# Side-chain swaps in a nanobody against a Roizmanbacteria protein

The target is the Phage-Barnase-EndoU-ColicinE5/D-RelE like nuclease 2 domain-containing protein from Candidatus Roizmanbacteria.

Target sequence: MSHQTFKSRSDVPIRLTSERLAHILENHQEMMSYVFELEVIIRDPDYIIEGKQQERISLREYKNYYLVVIYKEDQNTKDGFIITAFKTTNIQYYSRKNILWKKI

Starting nanobody, numbered sequentially along the chain: DVQLVESGGGSVQAGGSLRLSCAASGRSISDAIFAWFRQAPGKEREFVVAIYWPAGYTSYADSVKGRFTISVDNAKDTVYLQMNSLKPEDTAVYYCAARDFESPTGGVTKYWGLGTQVTVSS

Predicted structure:
Amino acid sequence: MSHQTFKSRSDVPIRLTSERLAHILENHQEMMSYVFELEVIIRDPDYIIEGKQQERISLREYKNYYLVVIYKEDQNTKDGFIITAFKTTNIQYYSRKNILWKKI
Amino acid sequence: DVQLVESGGGSVQAGGSLRLSCAASGRSISDAIFAWFRQAPGKEREFVVAIYWPAGYTSYADSVKGRFTISVDNAKDTVYLQMNSLKPEDTAVYYCAARDFESPTGGVTKYWGLGTQVTVSS
């Protein structure tokens, strides 16, 4: 099974399989334009906020939208995986979430 | 370890067609995202089109939709960009890019060609 890893800000390798990417693109085809930026979204986000069920949400902020990656990571096993990724203009929804980390 | 070699650029009259090729050498095309970007003088580099191989998902910039077509010839490890109904605003250096899912851990996973010039005269 083909996959790539992207280091999180916590230096944990976060896996993305080709099957997971295909699923993401099936539901969020706009991400085809941003697949070369996935590592930046995870490694150098503008925000990391708390998601449901211990998910982490990395966001890169642009003028009128966010690029979002939702992932899980485990510091003990040094393992993680991408759940989904998408572009959104719903700034208000994410501004109400608990911020785990913010770039200065 | 993988090199992208572009060809097919040149000059053409408005309304004409060109076909760009991007040959991957070093390893076979197997599980990757291939893309074309372009950069016109005085402008930022912009996304043109991408294809996820082998699944076949594509995404086109609105400015080229219906006029440009990306395709993959897996037997030749080559990605094509068929450009029809060319306009002067399509004038740019076109870059082939790949994000390779088969790279060894710690190896290079993104590759860029050196670009090929496309000039469309009015």

Every structure and every change in binding described here is a computed prediction, and none has been measured.

## Variant 1: K110->S

What happens when a long, positively charged lysine in the binder's CDR3 loop becomes a small serine?

Result: The variant ranks about level with the starting design, which remains the parent sequence, the best so far. Binder K110 lies against target F36 and forms a salt bridge with target E39. Serine keeps only the F36 contact. New hydrogen bonds, from binder Y57 to target E26 and from the binder's G106 backbone to target T5, may offset the lost charge pair.

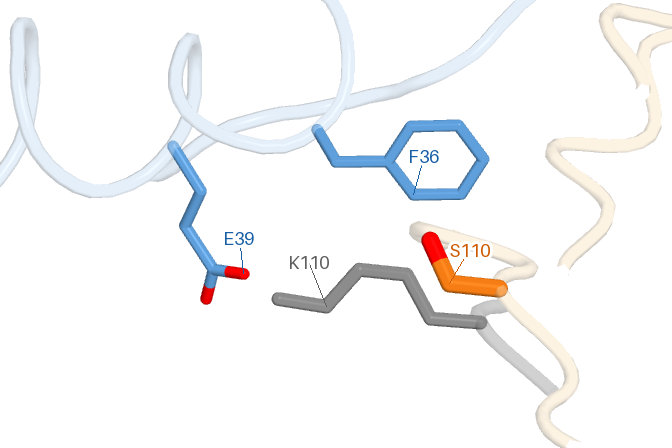
K110->S beside target F36 and E39, with the old side chain gray, the new one orange and target residues blue. The close-ups each come from a single predicted structure, whose polar contacts are dashed; the discussion ignores those that don't recur across predictions.

## Variant 2: T109->S

Does it matter if the neighboring CDR3 threonine loses its methyl group?

Result: The ranking is essentially unchanged, and the swap is not kept. Binder T109 only grazes target Q4, while serine settles more closely against it. The hydroxyl survives, and the methyl group appears to contribute little here.

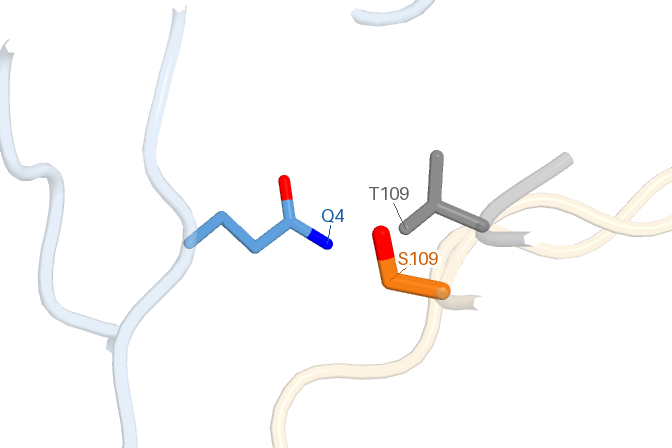
T109->S beside target Q4.

## Variant 3: E102->L

Suppose an acidic CDR3 glutamate becomes a hydrophobic leucine. Which way does the ranking go?

Result: It stays about the same, so the parent sequence stands. Binder E102 has only a glancing contact with target S2, which suggests there is little to lose. The variant cannot be placed reliably on the target, leaving leucine's contacts unknown.

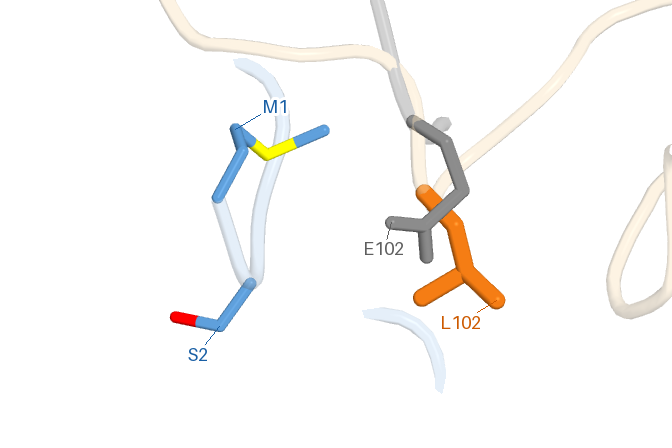
E102->L with target M1 and S2.

## Variant 4: A98->G

What if a CDR3 alanine gives up its side chain altogether?

Result: This variant ranks alongside the parent sequence and is set aside. Binder A98 just brushes target F36. Glycine removes that methyl group and generally frees the backbone, but the modelled complex is too uncertain to show how the loop responds.

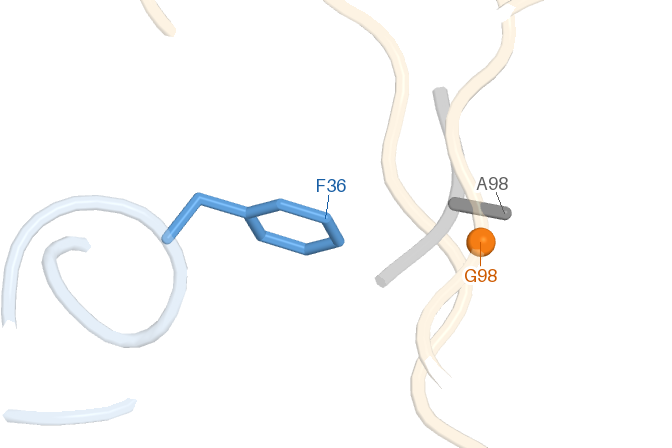
A98->G beside target F36.

## Variant 5: T109->I

Isoleucine branches as threonine does, but is larger and has no hydroxyl. How does it fare at CDR3 position 109?

Result: It ranks lower, and threonine stays. Binder T109 sits at the edge of target Q4, a polar residue. Since serine is tolerated and isoleucine is not, the position may prefer something small and polar, though there is no dependable model of this variant to confirm that.

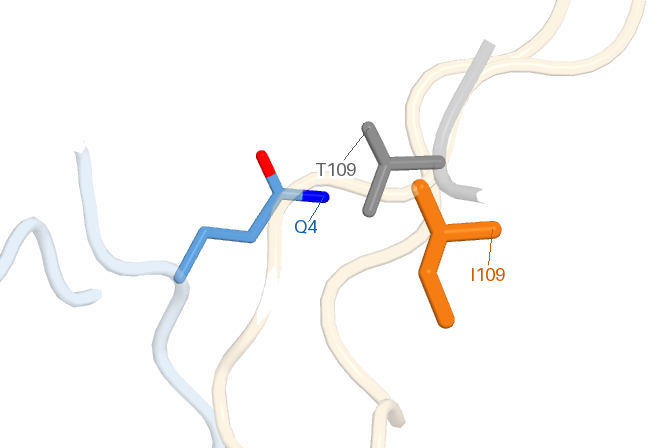
T109->I next to target Q4.

## Variant 6: Y52->E

Over in CDR2, what follows from trading an aromatic tyrosine for glutamate?

Result: The swap ranks lower and is dropped. Binder Y52 rests on target A22, L25 and M32 and hydrogen-bonds to the backbone of target S18. Glutamate's placement is unresolved, but a plausible reading is that this nonpolar helical surface suits a ring and offers little to compensate for burying a charge.

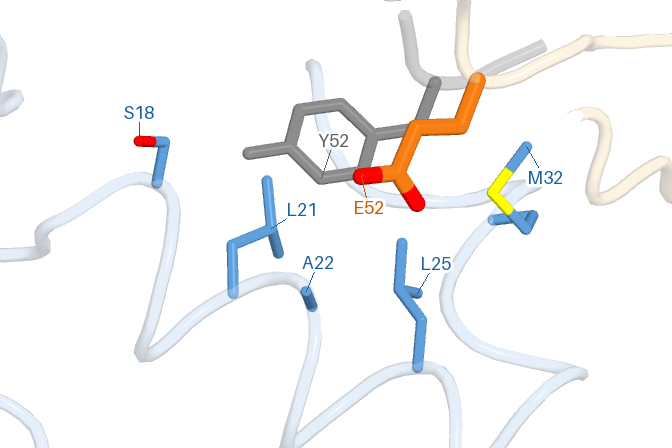
Y52->E among target S18, L21, A22, L25 and M32.

## Variant 7: A98->I + E102->S

What comes of enlarging one CDR3 side chain while shrinking and neutralizing another?

Result: Together the swaps rank higher, and this variant becomes the parent sequence. Binder I98 only skims target F36, as alanine does, and S102 has no lasting contact in place of glutamate's faint one with target S2. Elsewhere, binder Y57 gains a hydrogen bond to target E26, and binder R99 meets target F6. The benefit may be indirect, perhaps through loop shape, and neither swap can be credited alone.

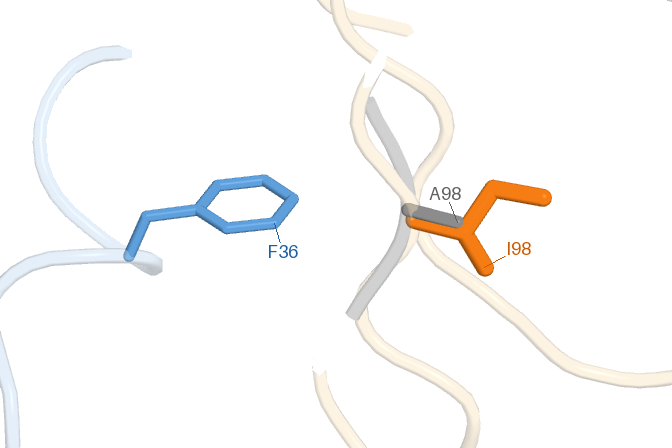
A98->I beside target F36.

## Variant 8: I33->V

Can removing a single carbon from a CDR1 side chain make a difference?

Result: Yes, valine ranks higher and is carried forward. Binder I33 touches target L21 and V35. Valine keeps V35 but no longer reaches L21, which binder Y52 now contacts. The shorter side chain may leave room for that ring to fit against the target helix.

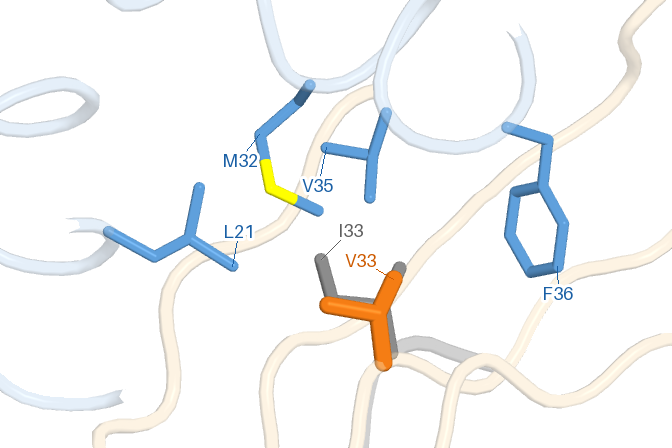
I33->V with target L21, M32, V35 and F36.

## Variant 9: K110->S

With V33, I98 and S102 now in the binder, how does serine do at position 110?

Result: This time it ranks lower, so lysine is retained. The salt bridge to target E39 disappears again, but now the contact with target F36 also fades, and binder T109 comes away from target Q4. The extra hydrogen bonds of variant 1 do not appear. The cost of a swap evidently depends on the surrounding sequence.

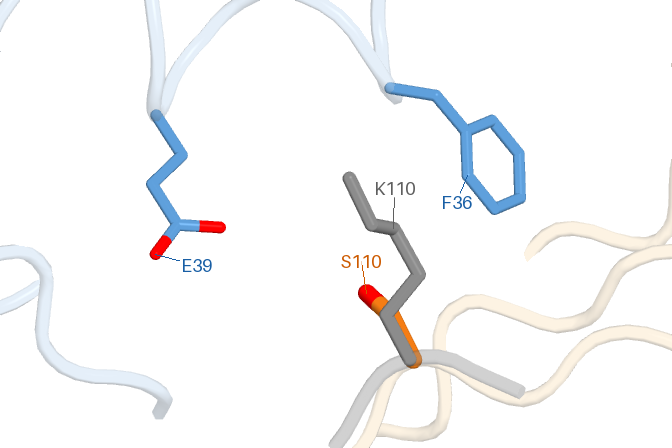
K110->S near target F36 and E39.

## Variant 10: I98->Y

What does an aromatic ring do at CDR3 position 98?

Result: Tyrosine ranks lower than the parent sequence and is discarded. Despite its size, it makes no more than isoleucine's marginal contact with target F36. Meanwhile binder R99 loses its packing against target Q4, as does binder F101 against target T17. The bulky ring may disturb its neighbors in the loop while adding nothing itself.

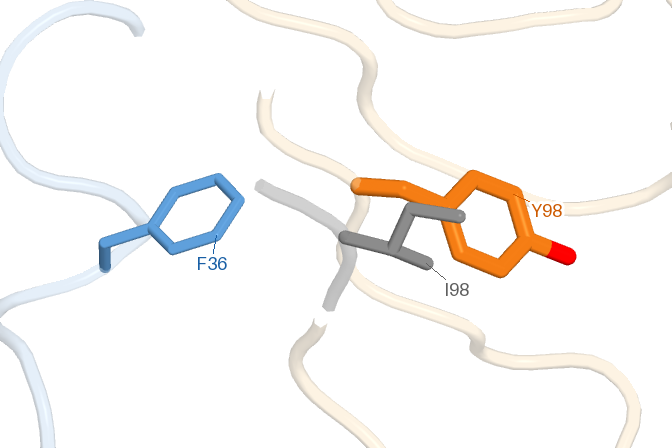
I98->Y next to target F36.

## Variant 11: R99->L

How does the design respond when a charged CDR3 arginine gives way to leucine?

Result: It ranks higher, and L99 joins the parent sequence. Binder R99 lies against target Q4, F6, V35 and F36, hydrogen-bonds to Q4 and the V35 backbone, and forms a salt bridge with target E39. Leucine keeps just the packing with Q4 and F36. Nearby, binder V33 moves from target V35 to M32, and binder T109 exchanges its packing against Q4 for a backbone hydrogen bond.

The lost contacts would suggest the opposite outcome. One explanation is that arginine is costly to strip of water and hold still, so a compact hydrophobic residue does better beside F36.

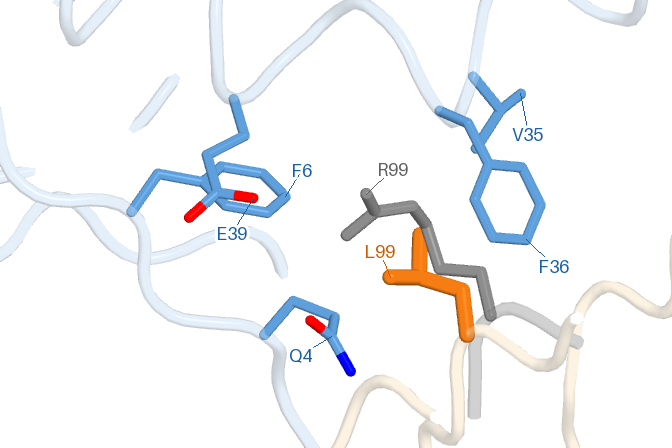
R99->L among target Q4, F6, V35, F36 and E39.

## Variant 12: V33->I + F101->W

What if isoleucine returns to CDR1 while a CDR3 phenylalanine grows into tryptophan?

Result: The pair ranks far lower, and neither swap is kept. Binder I33 gains target L21 and V35 and keeps M32, but loses F36. Binder W101 still covers target L16, T17, S18 and L21 and adds a hydrogen bond to the L16 backbone, yet gives up F101's contacts with target S2, H3 and Q4. Binder Y52 also loses its hydrogen bond to S18. The larger side chains may crowd each other around L21, although their effects cannot be separated.

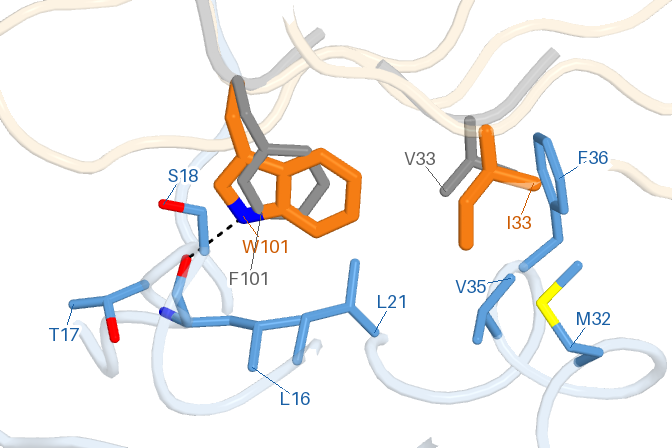
V33->I + F101->W with target L16, T17, S18, L21, M32, V35 and F36.

## Variant 13: K110->S

Now that binder position 99 holds leucine, where does serine at 110 land?

Result: It ranks lower, leaving the parent sequence as it is. Serine stays against target F36 but cannot form lysine's salt bridge with target E39, and the nanobody shifts. Binder D31 loses its hydrogen bond to target S18, and binder V33 leaves target M32 and F36. New contacts, including binder V108 with target L16, apparently fail to make up the difference.

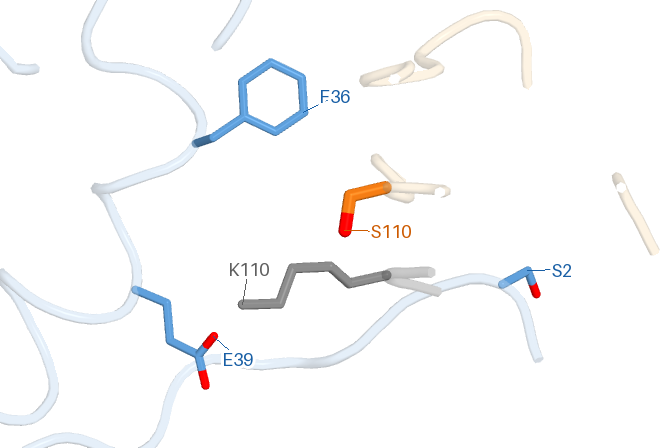
K110->S with target S2, F36 and E39.

## Variant 14: K110->T

And what about threonine at the same CDR3 position?

Result: Threonine ranks roughly even with lysine, which stays in place. It also keeps target F36 and loses the bridge to target E39, so that bridge is not indispensable. Binder V108 gains target F6 and L16, while binder residues 99 to 101 lose contacts with target S2 and Q4. Threonine's extra methyl group may support the loop better than serine does.

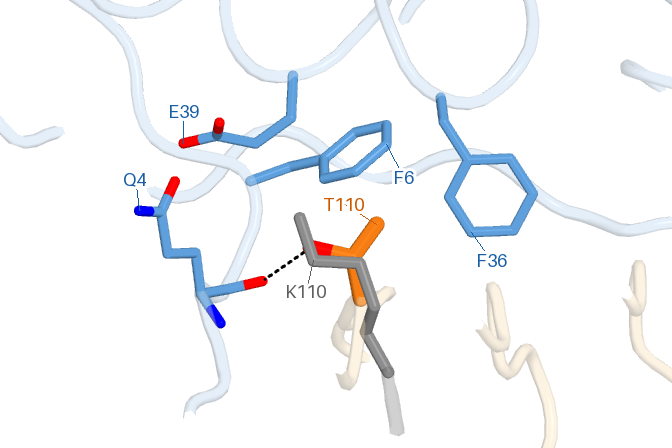
K110->T with target Q4, F6, F36 and E39.

## Variant 15: Y57->E

What is the effect of glutamate in place of the CDR2 tyrosine at position 57?

Result: The variant ranks far lower and is rejected. Binder Y57 lies across target L25 and M32, whereas glutamate makes only faint contact with target Q29 and M32. The nanobody moves, and CDR3 loses backbone hydrogen bonds to target S2 and Q4. As at position 52, a charge seems a poor substitute for a ring over this hydrophobic patch.

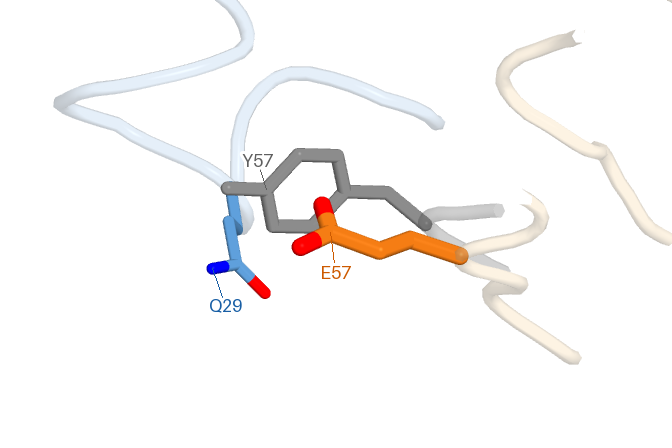
Y57->E near target Q29, with the old binder laid onto the new pose.

## Variant 16: F101->Y + S103->T

How much can an added hydroxyl and an added methyl group in CDR3 matter?

Result: The combination ranks lower, so the parent sequence is unchanged. Binder F101 reaches target S2 to Q4, L16 to S18, and L21. Tyrosine retains only S18 and L21, its backbone now bonding to S18. Binder T103 loses serine's slight touch on target M1. The nanobody repositions, and binder D31 and Y52 lose their hydrogen bonds to S18. The hydroxyl may fit poorly near the target's leucines, but the swap at 103 could also be responsible.

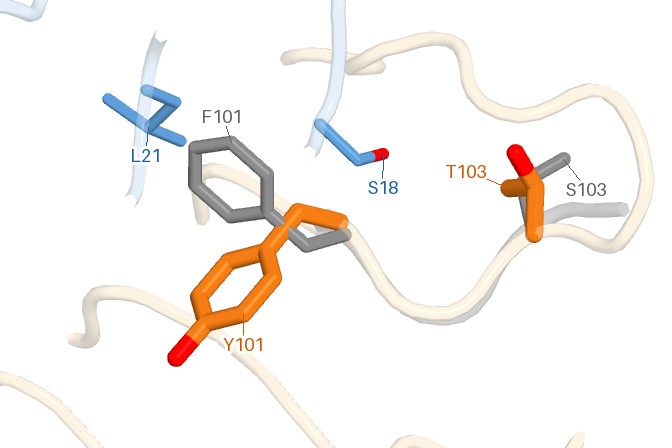
F101->Y + S103->T near target S18 and L21, with the old binder laid onto the new pose.

## Variant 17: Y52->F

What happens if CDR2 position 52 keeps its ring but sheds its hydroxyl?

Result: Phenylalanine ranks higher and is adopted. The hydrogen bond to the target's S18 backbone is gone, but the ring now nestles against S18 as well as target L21, A22, L25 and M32. The nanobody shifts, bringing binder V108 onto target F6 and L16 as binder residues 99 to 101 give up contacts with target S2 and Q4. Read alongside Y52->E, this suggests that the nonpolar ring is what the site rewards.

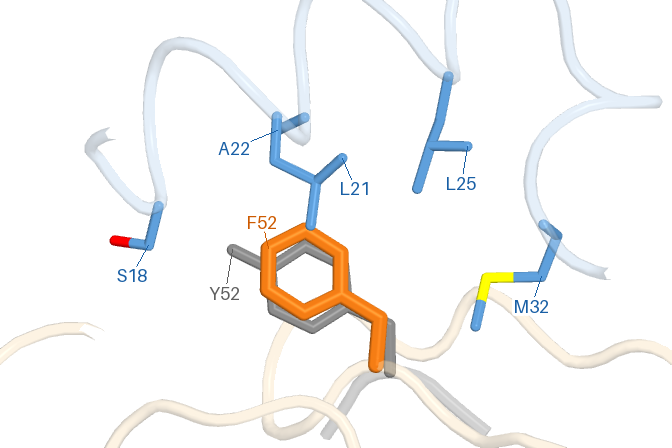
Y52->F among target S18, L21, A22, L25 and M32.

## The final design

The best design overall carries I33->V + Y52->F + A98->I + R99->L + E102->S. It ranks far higher than the starting nanobody in predicted binding, and its interface is modelled with confidence.

Final sequence: DVQLVESGGGSVQAGGSLRLSCAASGRSISDAVFAWFRQAPGKEREFVVAIFWPAGYTSYADSVKGRFTISVDNAKDTVYLQMNSLKPEDTAVYYCAILDFSSPTGGVTKYWGLGTQVTVSS

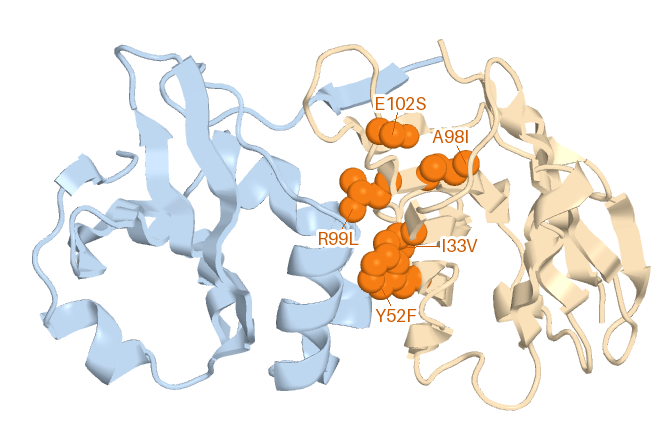
The whole final complex, with the target pale blue, the binder pale orange and side chains that differ from the start as orange spheres.

## What this target wants from a binder

The predictions favor hydrophobic cover for the target's helices. Binder F52 and Y57 share target L25 and M32, while F52 and F101 meet at target S18 and L21. These binder positions appear to want aromatic rings, with phenylalanine preferred to tyrosine at 52. Target F36 is surrounded by binder V33, A35, F37, A97, L99 and K110, and compact nonpolar side chains do well there: valine over isoleucine at 33, and leucine over arginine at 99.

Polar contacts complete the modelled interface. Binder D31 hydrogen-bonds to target S18, and binder S59 to target S33. The backbones of binder V108, K110 and W112 pair with those of target F6, Q4 and S2. Lysine at 110 adds a salt bridge to target E39, though threonine does about as well. Binder I98 and S102 are favored as a pair, despite little direct contact.

The predictions argue against glutamate at binder position 52 and especially 57, tyrosine at 98, isoleucine at 109 and, in the improved sequences, serine at 110. They also favor leaving phenylalanine at 101, although its larger replacements appear only alongside other swaps.